User: The target is copper resistance protein CopC from Rhodospirillales.

Target sequence: MIPRRAMFGAPLLIAGPARAHSELRSSEPANGARLTSPPEMLTLRFNEGVWLTAVTLHDEAGRSVRLPLSRDITPRPIEQLAAPALGTGAWRLEWRAISADGHPVRGTIRFTIAPMP

Starting minibinder: SEQEMREAAFLEAVAEEMSQAAQEFIRQNPNASRAEFEAHMRRVIREFARQQGMELTPGLLRELEKEVEEFVEWHAIQKEIHDRAQAAAQ

Predicted complex (target, then binder):
Amino acid sequence: MIPRRAMFGAPLLIAGPARAHSELRSSEPANGARLTSPPEMLTLRFNEGVWLTAVTLHDEAGRSVRLPLSRDITPRPIEQLAAPALGTGAWRLEWRAISADGHPVRGTIRFTIAPMP
Amino acid sequence: SEQEMREAAFLEAVAEEMSQAAQEFIRQNPNASRAEFEAHMRRVIREFARQQGMELTPGLLRELEKEVEEFVEWHAIQKEIHDRAQAAAQ
Repeated sequence: MIPRRAMFGAPLLIAGPARAHSELRSSEPANGARLTSPPEMLTLRFNEGVWLTAVTLHDEAGRSVRLPLSRDITPRPIEQLAAPALGTGAWRLEWRAISADGHPVRGTIRFTIAPMP
Repeated sequence: SEQEMREAAFLEAVAEEMSQAAQEFIRQNPNASRAEFEAHMRRVIREFARQQGMELTPGLLRELEKEVEEFVEWHAIQKEIHDRAQAAAQ
């Protein structure tokens, strides 16, 4: 989504002589997903190759953990990460990446984990 | 608010200025350290704010720090690419 500034803190769209920018196409868990068990993997799919530079998970209490990322200089359109052990509740995944043309991009994915009664 | 909209517009404009300056800086200074690159990015912010007559409020500064962190991470990637290319030429 362009312009680039409106992407800070949320994904966002564009016009004029603006160049195309990277954006998140989909994720697992999907934004808004309601899961009955914790995911084993986190997947981010972008419209083009990016350098994913940070992924941070935030729980309801405001605690966060930054996930380790491999140092890979090849930009990738699909990033898969092992999920840490996630408890029940609302989660916010904050991600940051850099497009191949050097523009920073970022967004959030929200999901919940609520076991079946 | 009008102030929040002015700050958002400034953040958009300065991020574009930083992107152009960052790409030029690494072309001219491929071996620059993280600290040298970061200092350059902060210099670009200060000069652009001065040119635009923009007051750097605490809230705006907090958002600008996020911008600097992102460019520093980008620089680290570009430096790794450069260092690998340089090592291969040895």

Every structure and outcome here is a computed prediction, not an experimental measurement.

Binder I81, in helix 3, rests against target loop residue I73. Would I81F be predicted to disrupt binding?

Advisor: Yes, predicted binding suffers, so the starting design remains the parent, the best design so far. The candidate has no reliable placement on CopC, which leaves the cause unclear.

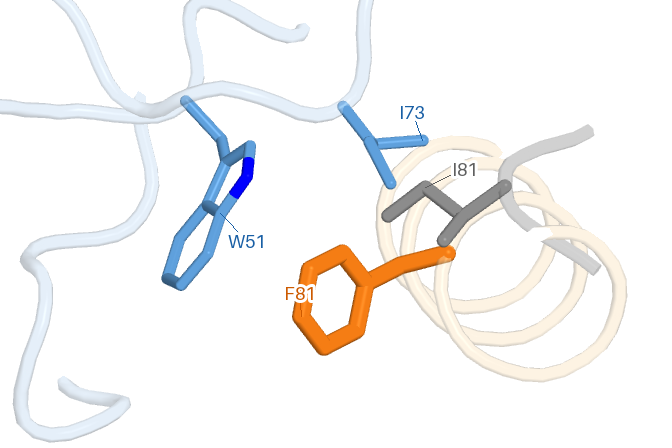
I81F near target W51 and I73, with the old side chain gray, the new one orange and target residues blue. The close-ups each come from a single predicted structure, whose polar contacts are dashed; some don't hold up in repeat predictions, and the text doesn't count them.

User: Binder W74, in helix 3, lies against target strand residues I98 and G102. Suppose W74Y were present. Would the modelled binder become a poorer one?

Advisor: No, a far better one, and it becomes the parent. Y74 keeps those contacts and adds target W51, while binder E67 gains a salt bridge to target R96. The smaller aromatic ring may let the helix settle more comfortably against the strands.

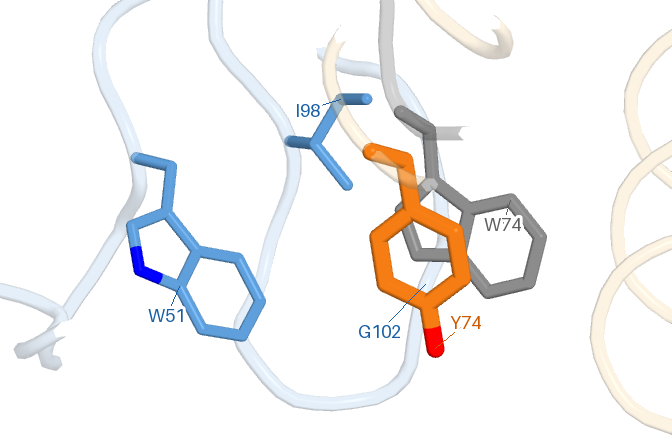
W74Y with target W51, I98 and G102.

User: Binder E80, in helix 3, leans on target I73. Does the E80Y candidate retain less predicted affinity than the parent?

Advisor: Yes, far less, so E80 stays. No dependable complex emerges to show new contacts. Possibly a rigid ring fits poorly beside this loop, where glutamate can bend and turn its charge toward water.

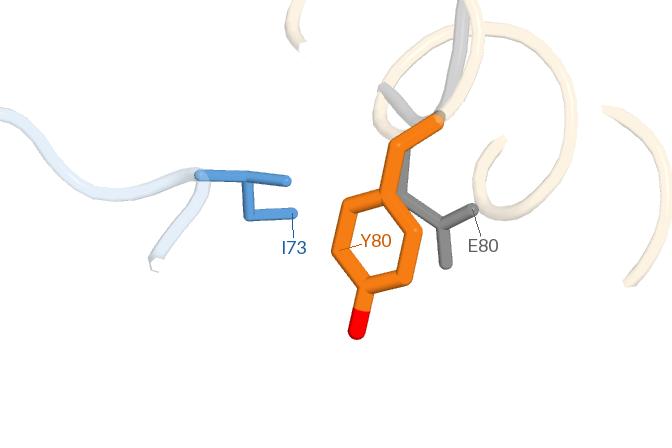
E80Y laid onto the parent's pose, beside target I73.

User: Binder Q23, in helix 1, hydrogen bonds to the backbone of target D101, and binder E67, in helix 3, pairs with target R96 and R106. Would Q23K/E67L disrupt modelled binding?

Advisor: No, it enhances predicted binding, and both substitutions join the parent. K23 keeps the backbone bond, L67 trades its salt bridges for contact with target P104, and binder E63 picks up a bridge to R96. Leucine against proline plausibly adds nonpolar burial while another acid serves the arginine, but neither substitution can be credited alone.

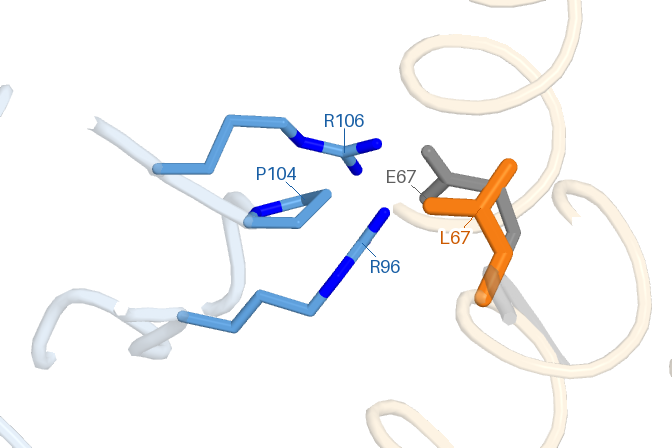
E67L with target R96, P104 and R106.

User: Binder E63, in helix 3, now forms salt bridges with target R96 and R106. With E63W present, would the binder be expected to be poorer?

Advisor: Yes, much poorer, and the parent stands. W63 only grazes target E94, R96 and R106. A bulky, mostly nonpolar ring probably makes a poor partner for this charged stretch of the strands.

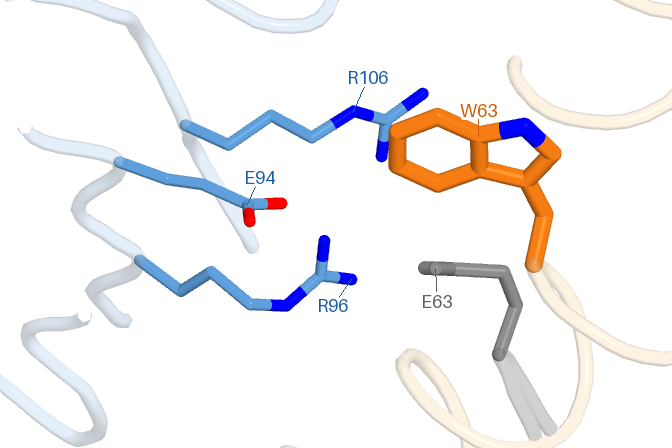
E63W with target E94, R96 and R106.

User: Along helix 3 from E63 and its salt bridges, binder R84 touches target I73. Does E63D/R84S retain less computed affinity than the parent?

Advisor: Yes, it retains less, so neither substitution is kept. Neither D63 nor S84 stays in contact with the target. Both are shorter than the residues they replace and may simply fail to reach, though their separate costs are unknown.

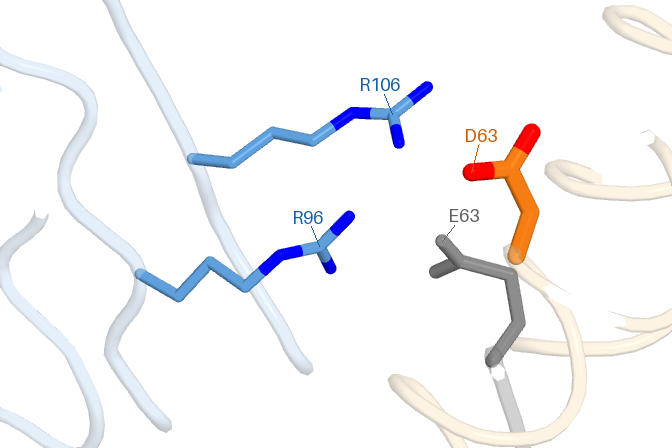
E63D with target R96 and R106.

User: In helix 3, binder E69 forms a salt bridge with target R66, and binder E80 meets target I73. Would E69W/E80W disrupt predicted binding?

Advisor: Yes, severely, and both glutamates stay. The candidate cannot be placed with confidence. Losing the charge pair could matter, as could another large ring at position 80, which echoes E80Y, but the two effects cannot be separated here.

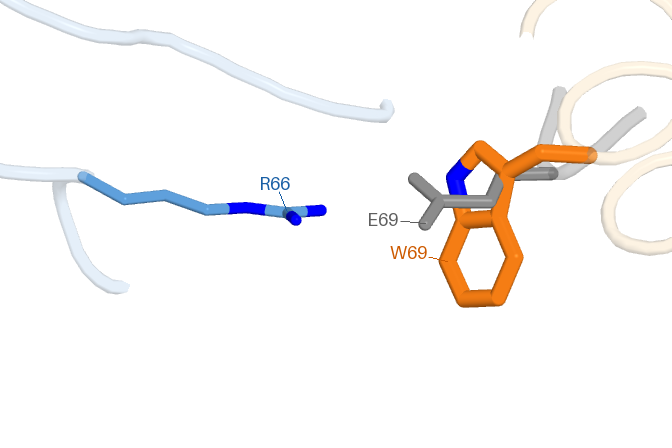
E69W with target R66.

User: Also in helix 3, binder F71 sits against target P104, and binder I77 against target W51 and I73. Suppose F71I/I77F were present. Would the prediction be for a poorer binder?

Advisor: Yes, a far poorer one, so the parent is unchanged. Its position on CopC is too uncertain to read contacts from. Branched isoleucine may fit badly at 71, or phenylalanine may crowd the space at 77; keeping both positions hydrophobic is apparently not enough.

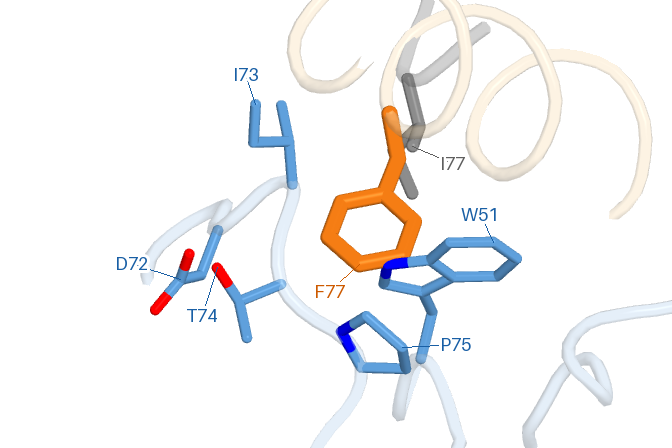
I77F laid onto the parent's pose, with target W51, D72, I73, T74 and P75.

User: Binder E70, in helix 3, lies along target R96 and I98 and forms salt bridges with target R96 and R106. Does E70D retain less predicted affinity than the parent?

Advisor: No, it holds far more and becomes the parent. D70 still touches and pairs with R96, and adds a hydrogen bond to target T53. Binder E69 gains a bridge to R96 as binder E63 loses its own, and binder F71 now reaches I98. The shorter acid likely lets the helix seat more snugly while preserving the charge pairing.

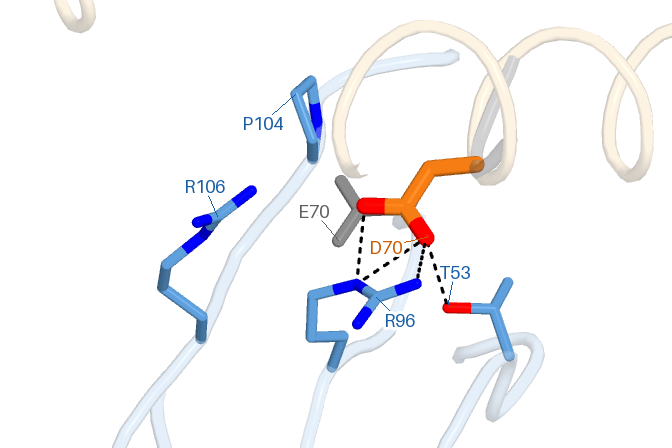
E70D with target T53, R96, P104 and R106, the old binder laid onto the new pose.

User: Binder E73, one helical turn on, touches target T53 and forms a salt bridge with target R71. Would E73D disrupt modelled binding?

Advisor: No, predicted binding looks undisturbed, and with no gain the parent keeps E73. D73 makes the same contacts, which suggests that either acid is long enough here.

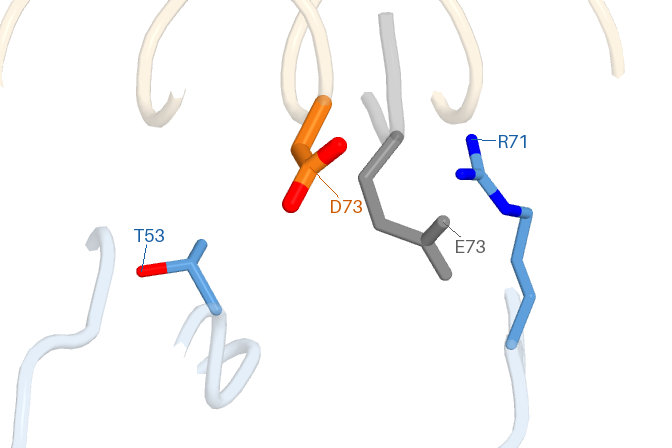
E73D with target T53 and R71.

User: Binder K23, in helix 1, hydrogen bonds to the backbone of target loop residue D101. With K23E present, would the modelled binder be poorer?

Advisor: No, about as good as before, and K23 stays. E23 has no lasting contact with the target, so that hydrogen bond seems to contribute little in this parent.

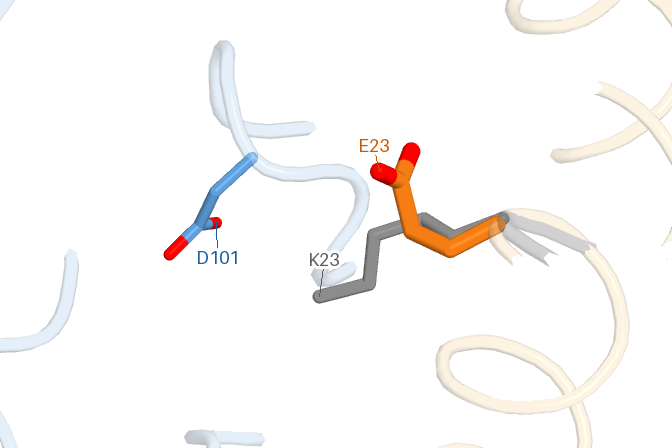
K23E with target D101, the old binder laid onto the new pose.

User: Binder A76, in helix 3, only brushes target R71. Does A76I retain less computed affinity than the parent?

Advisor: No, it retains about the same and is not carried forward. I76 makes fuller contact with that arginine, but leaning on a flexible, charged loop side chain probably earns little.

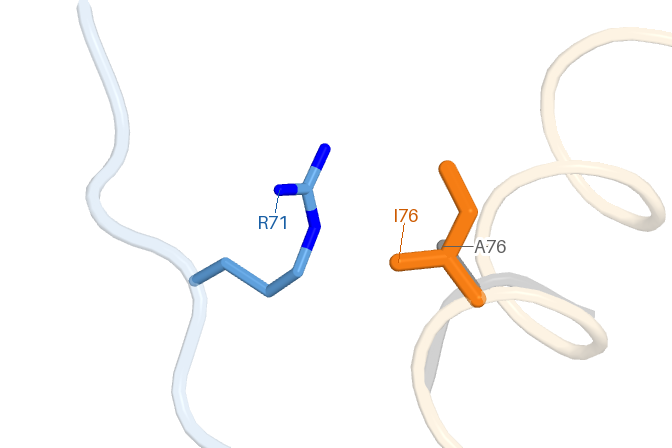
A76I with target R71.

User: Binder F71 now contacts both I98 and P104 on the target's strands. Would F71M be expected to disrupt binding?

Advisor: No, modelled binding holds about level, and the parent keeps F71. The binder shifts its pose, with M71 touching P104 and binder E73 taking up contact with I98. Flexible, nonpolar methionine appears to be an adequate stand-in for the ring.

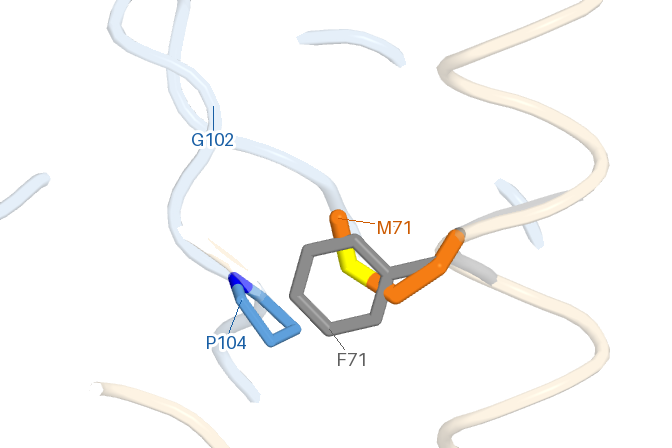
F71M with target G102 and P104, the old binder laid onto the new pose.

User: Binder E63 still has its salt bridge to target R106. Suppose E63Q were present. Would the binder be predicted to be poorer?

Advisor: No, about equally good, so E63 remains. Q63 hydrogen bonds to R106 instead. In this parent, a polar side chain with enough reach seems to suffice even without a charge.

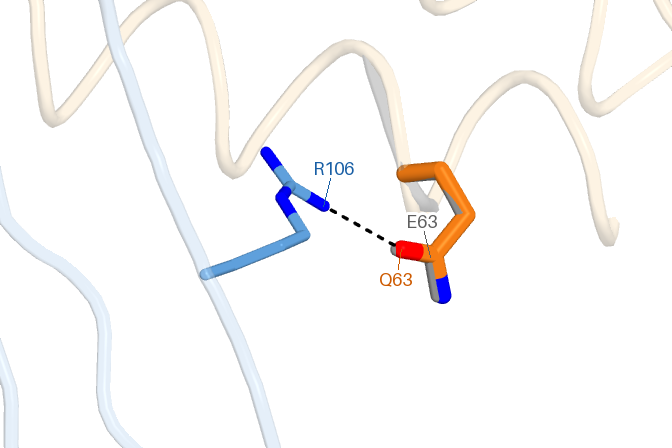
E63Q with target R106, the old binder laid onto the new pose.

User: Binder I77 nestles among target W51, R71 and I73. Does I77V retain less predicted affinity than the parent?

Advisor: No, it retains much the same, and I77 stays. V77 touches the same residues, so the extra carbon of isoleucine looks dispensable where this strand and loop meet.

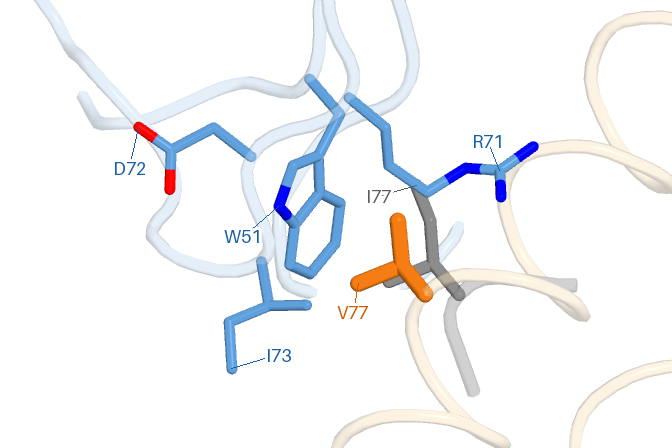
I77V with target W51, R71, D72 and I73.

User: Binder I81 still rests on target I73. Would I81Y disrupt computed binding?

Advisor: No, predicted binding is about unchanged, and the parent stands. Y81 keeps the contact and hydrogen bonds to the backbone of I73. That bond may offset a cost of fitting the ring, but I81F arose in a different parent, so the hydroxyl need not explain their difference.

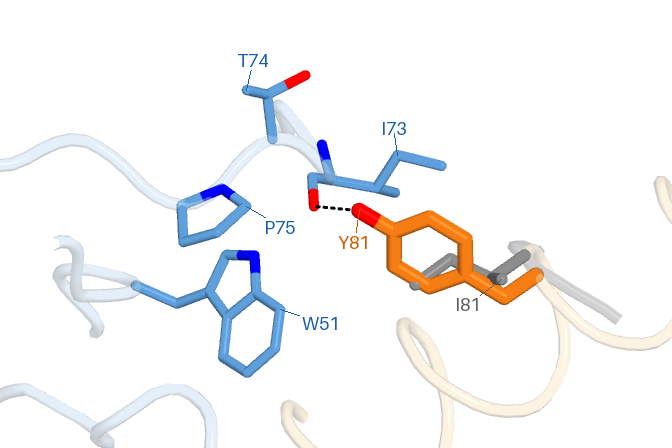
I81Y with target W51, I73, T74 and P75.

User: Binder E73 touches target T53 and pairs with target R71. With E73Q present, would the modelled binder become poorer?

Advisor: No, about as good as the parent, which keeps E73. Q73 loses the salt bridge but stays against T53 and hydrogen bonds to its backbone. One polar interaction may be compensating for the other.

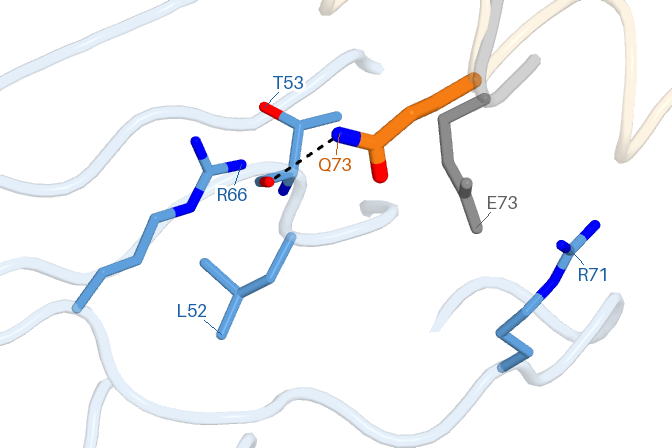
E73Q with target L52, T53, R66 and R71.

User: Binder Y74 contacts target W51, I98 and G102, while binder I77 contacts target W51, R71 and I73. Does Y74F/I77V retain less predicted affinity than the parent?

Advisor: No, it retains about the same, and neither substitution is adopted. Both residues keep their partners, and binder A76 settles against target R71. Since I77V alone is neutral, the tyrosine hydroxyl appears unnecessary, pointing to ring size or shape as the reason for the W74Y gain.

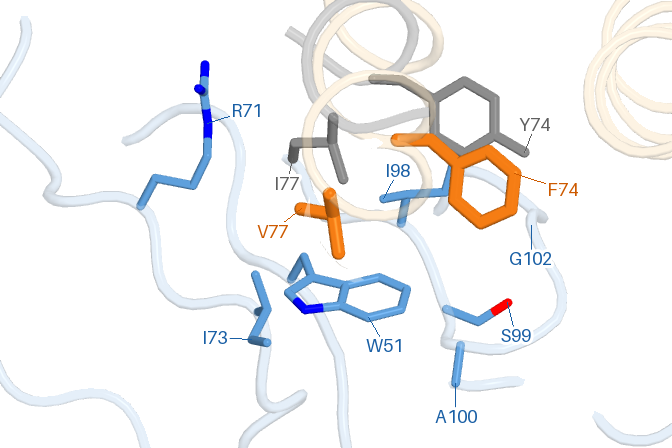
Y74F/I77V with target W51, R71, I73, I98 and G102.

User: Binder D70 hydrogen bonds to target T53 and lies against target R96 in a salt bridge. Binder Q78, also in helix 3, just skims target W51. Would D70Y/Q78K disrupt modelled binding?

Advisor: Yes, predicted binding is badly disrupted, and the parent stands. Y70 rests on target R96 and P104 without aspartate's polar bonds, while K78 still only skims W51. The pose moves: binder S19 and K23 lose their hydrogen bonds to the backbone of target G102 and D101, and binder K66 loses its salt bridge to target E94. Bulk at 70 is the likelier cause, though no candidate isolates it.

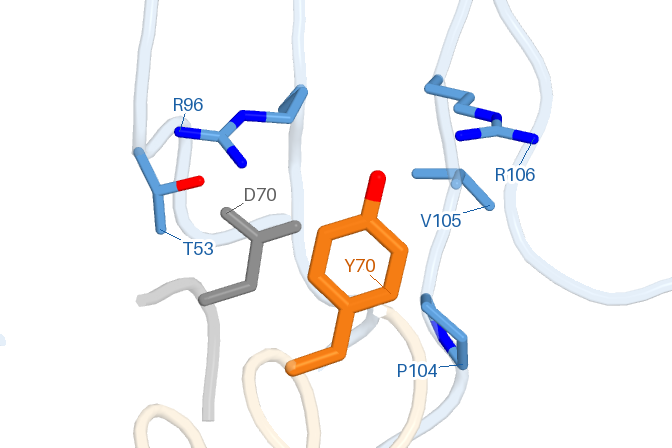
D70Y with target T53, R96, P104, V105 and R106.

User: Which design comes out best overall?

Advisor: The one carrying Q23K/E67L/E70D/W74Y. It is predicted to bind far better than the start, with a confidently modelled interface.

Final sequence: SEQEMREAAFLEAVAEEMSQAAKEFIRQNPNASRAEFEAHMRRVIREFARQQGMELTPGLLRELEKLVEDFVEYHAIQKEIHDRAQAAAQ

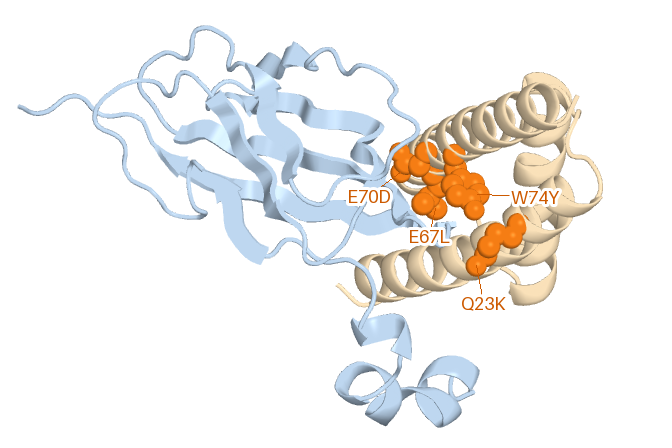
The whole final complex, with CopC pale blue, the binder pale orange and side chains that differ from the start as orange spheres.

User: What does this target want from a binder?

Advisor: The predictions favor a helix laid across CopC's strands, with well-sized nonpolar side chains flanked by acids that meet its arginines. The clearest preferences are at binder positions 70 and 74: a short acid for target T53 and R96, and a single aromatic ring for target W51, I98 and G102.

Around them, the favored binder has leucine at 67 and phenylalanine or methionine at 71 over target P104, plus isoleucine or valine at 77 beside target W51 and I73. Glutamate or glutamine at binder 63 reaches target R106, while binder K66 and E69 supply further charge pairs. In helix 1, binder E16 and S19 meet target H103, though their importance is untested. Binder positions 23, 73 and 76 tolerate the alternatives tried.

The predictions disfavor tryptophan at binder 63, tyrosine at 80 and, in the starting design at least, phenylalanine at 81. They also argue against E63D/R84S, E69W/E80W, F71I/I77F and D70Y/Q78K as pairs. Most of these add a large ring, so the modelled surface appears to reward close fit and polar reach more than added bulk.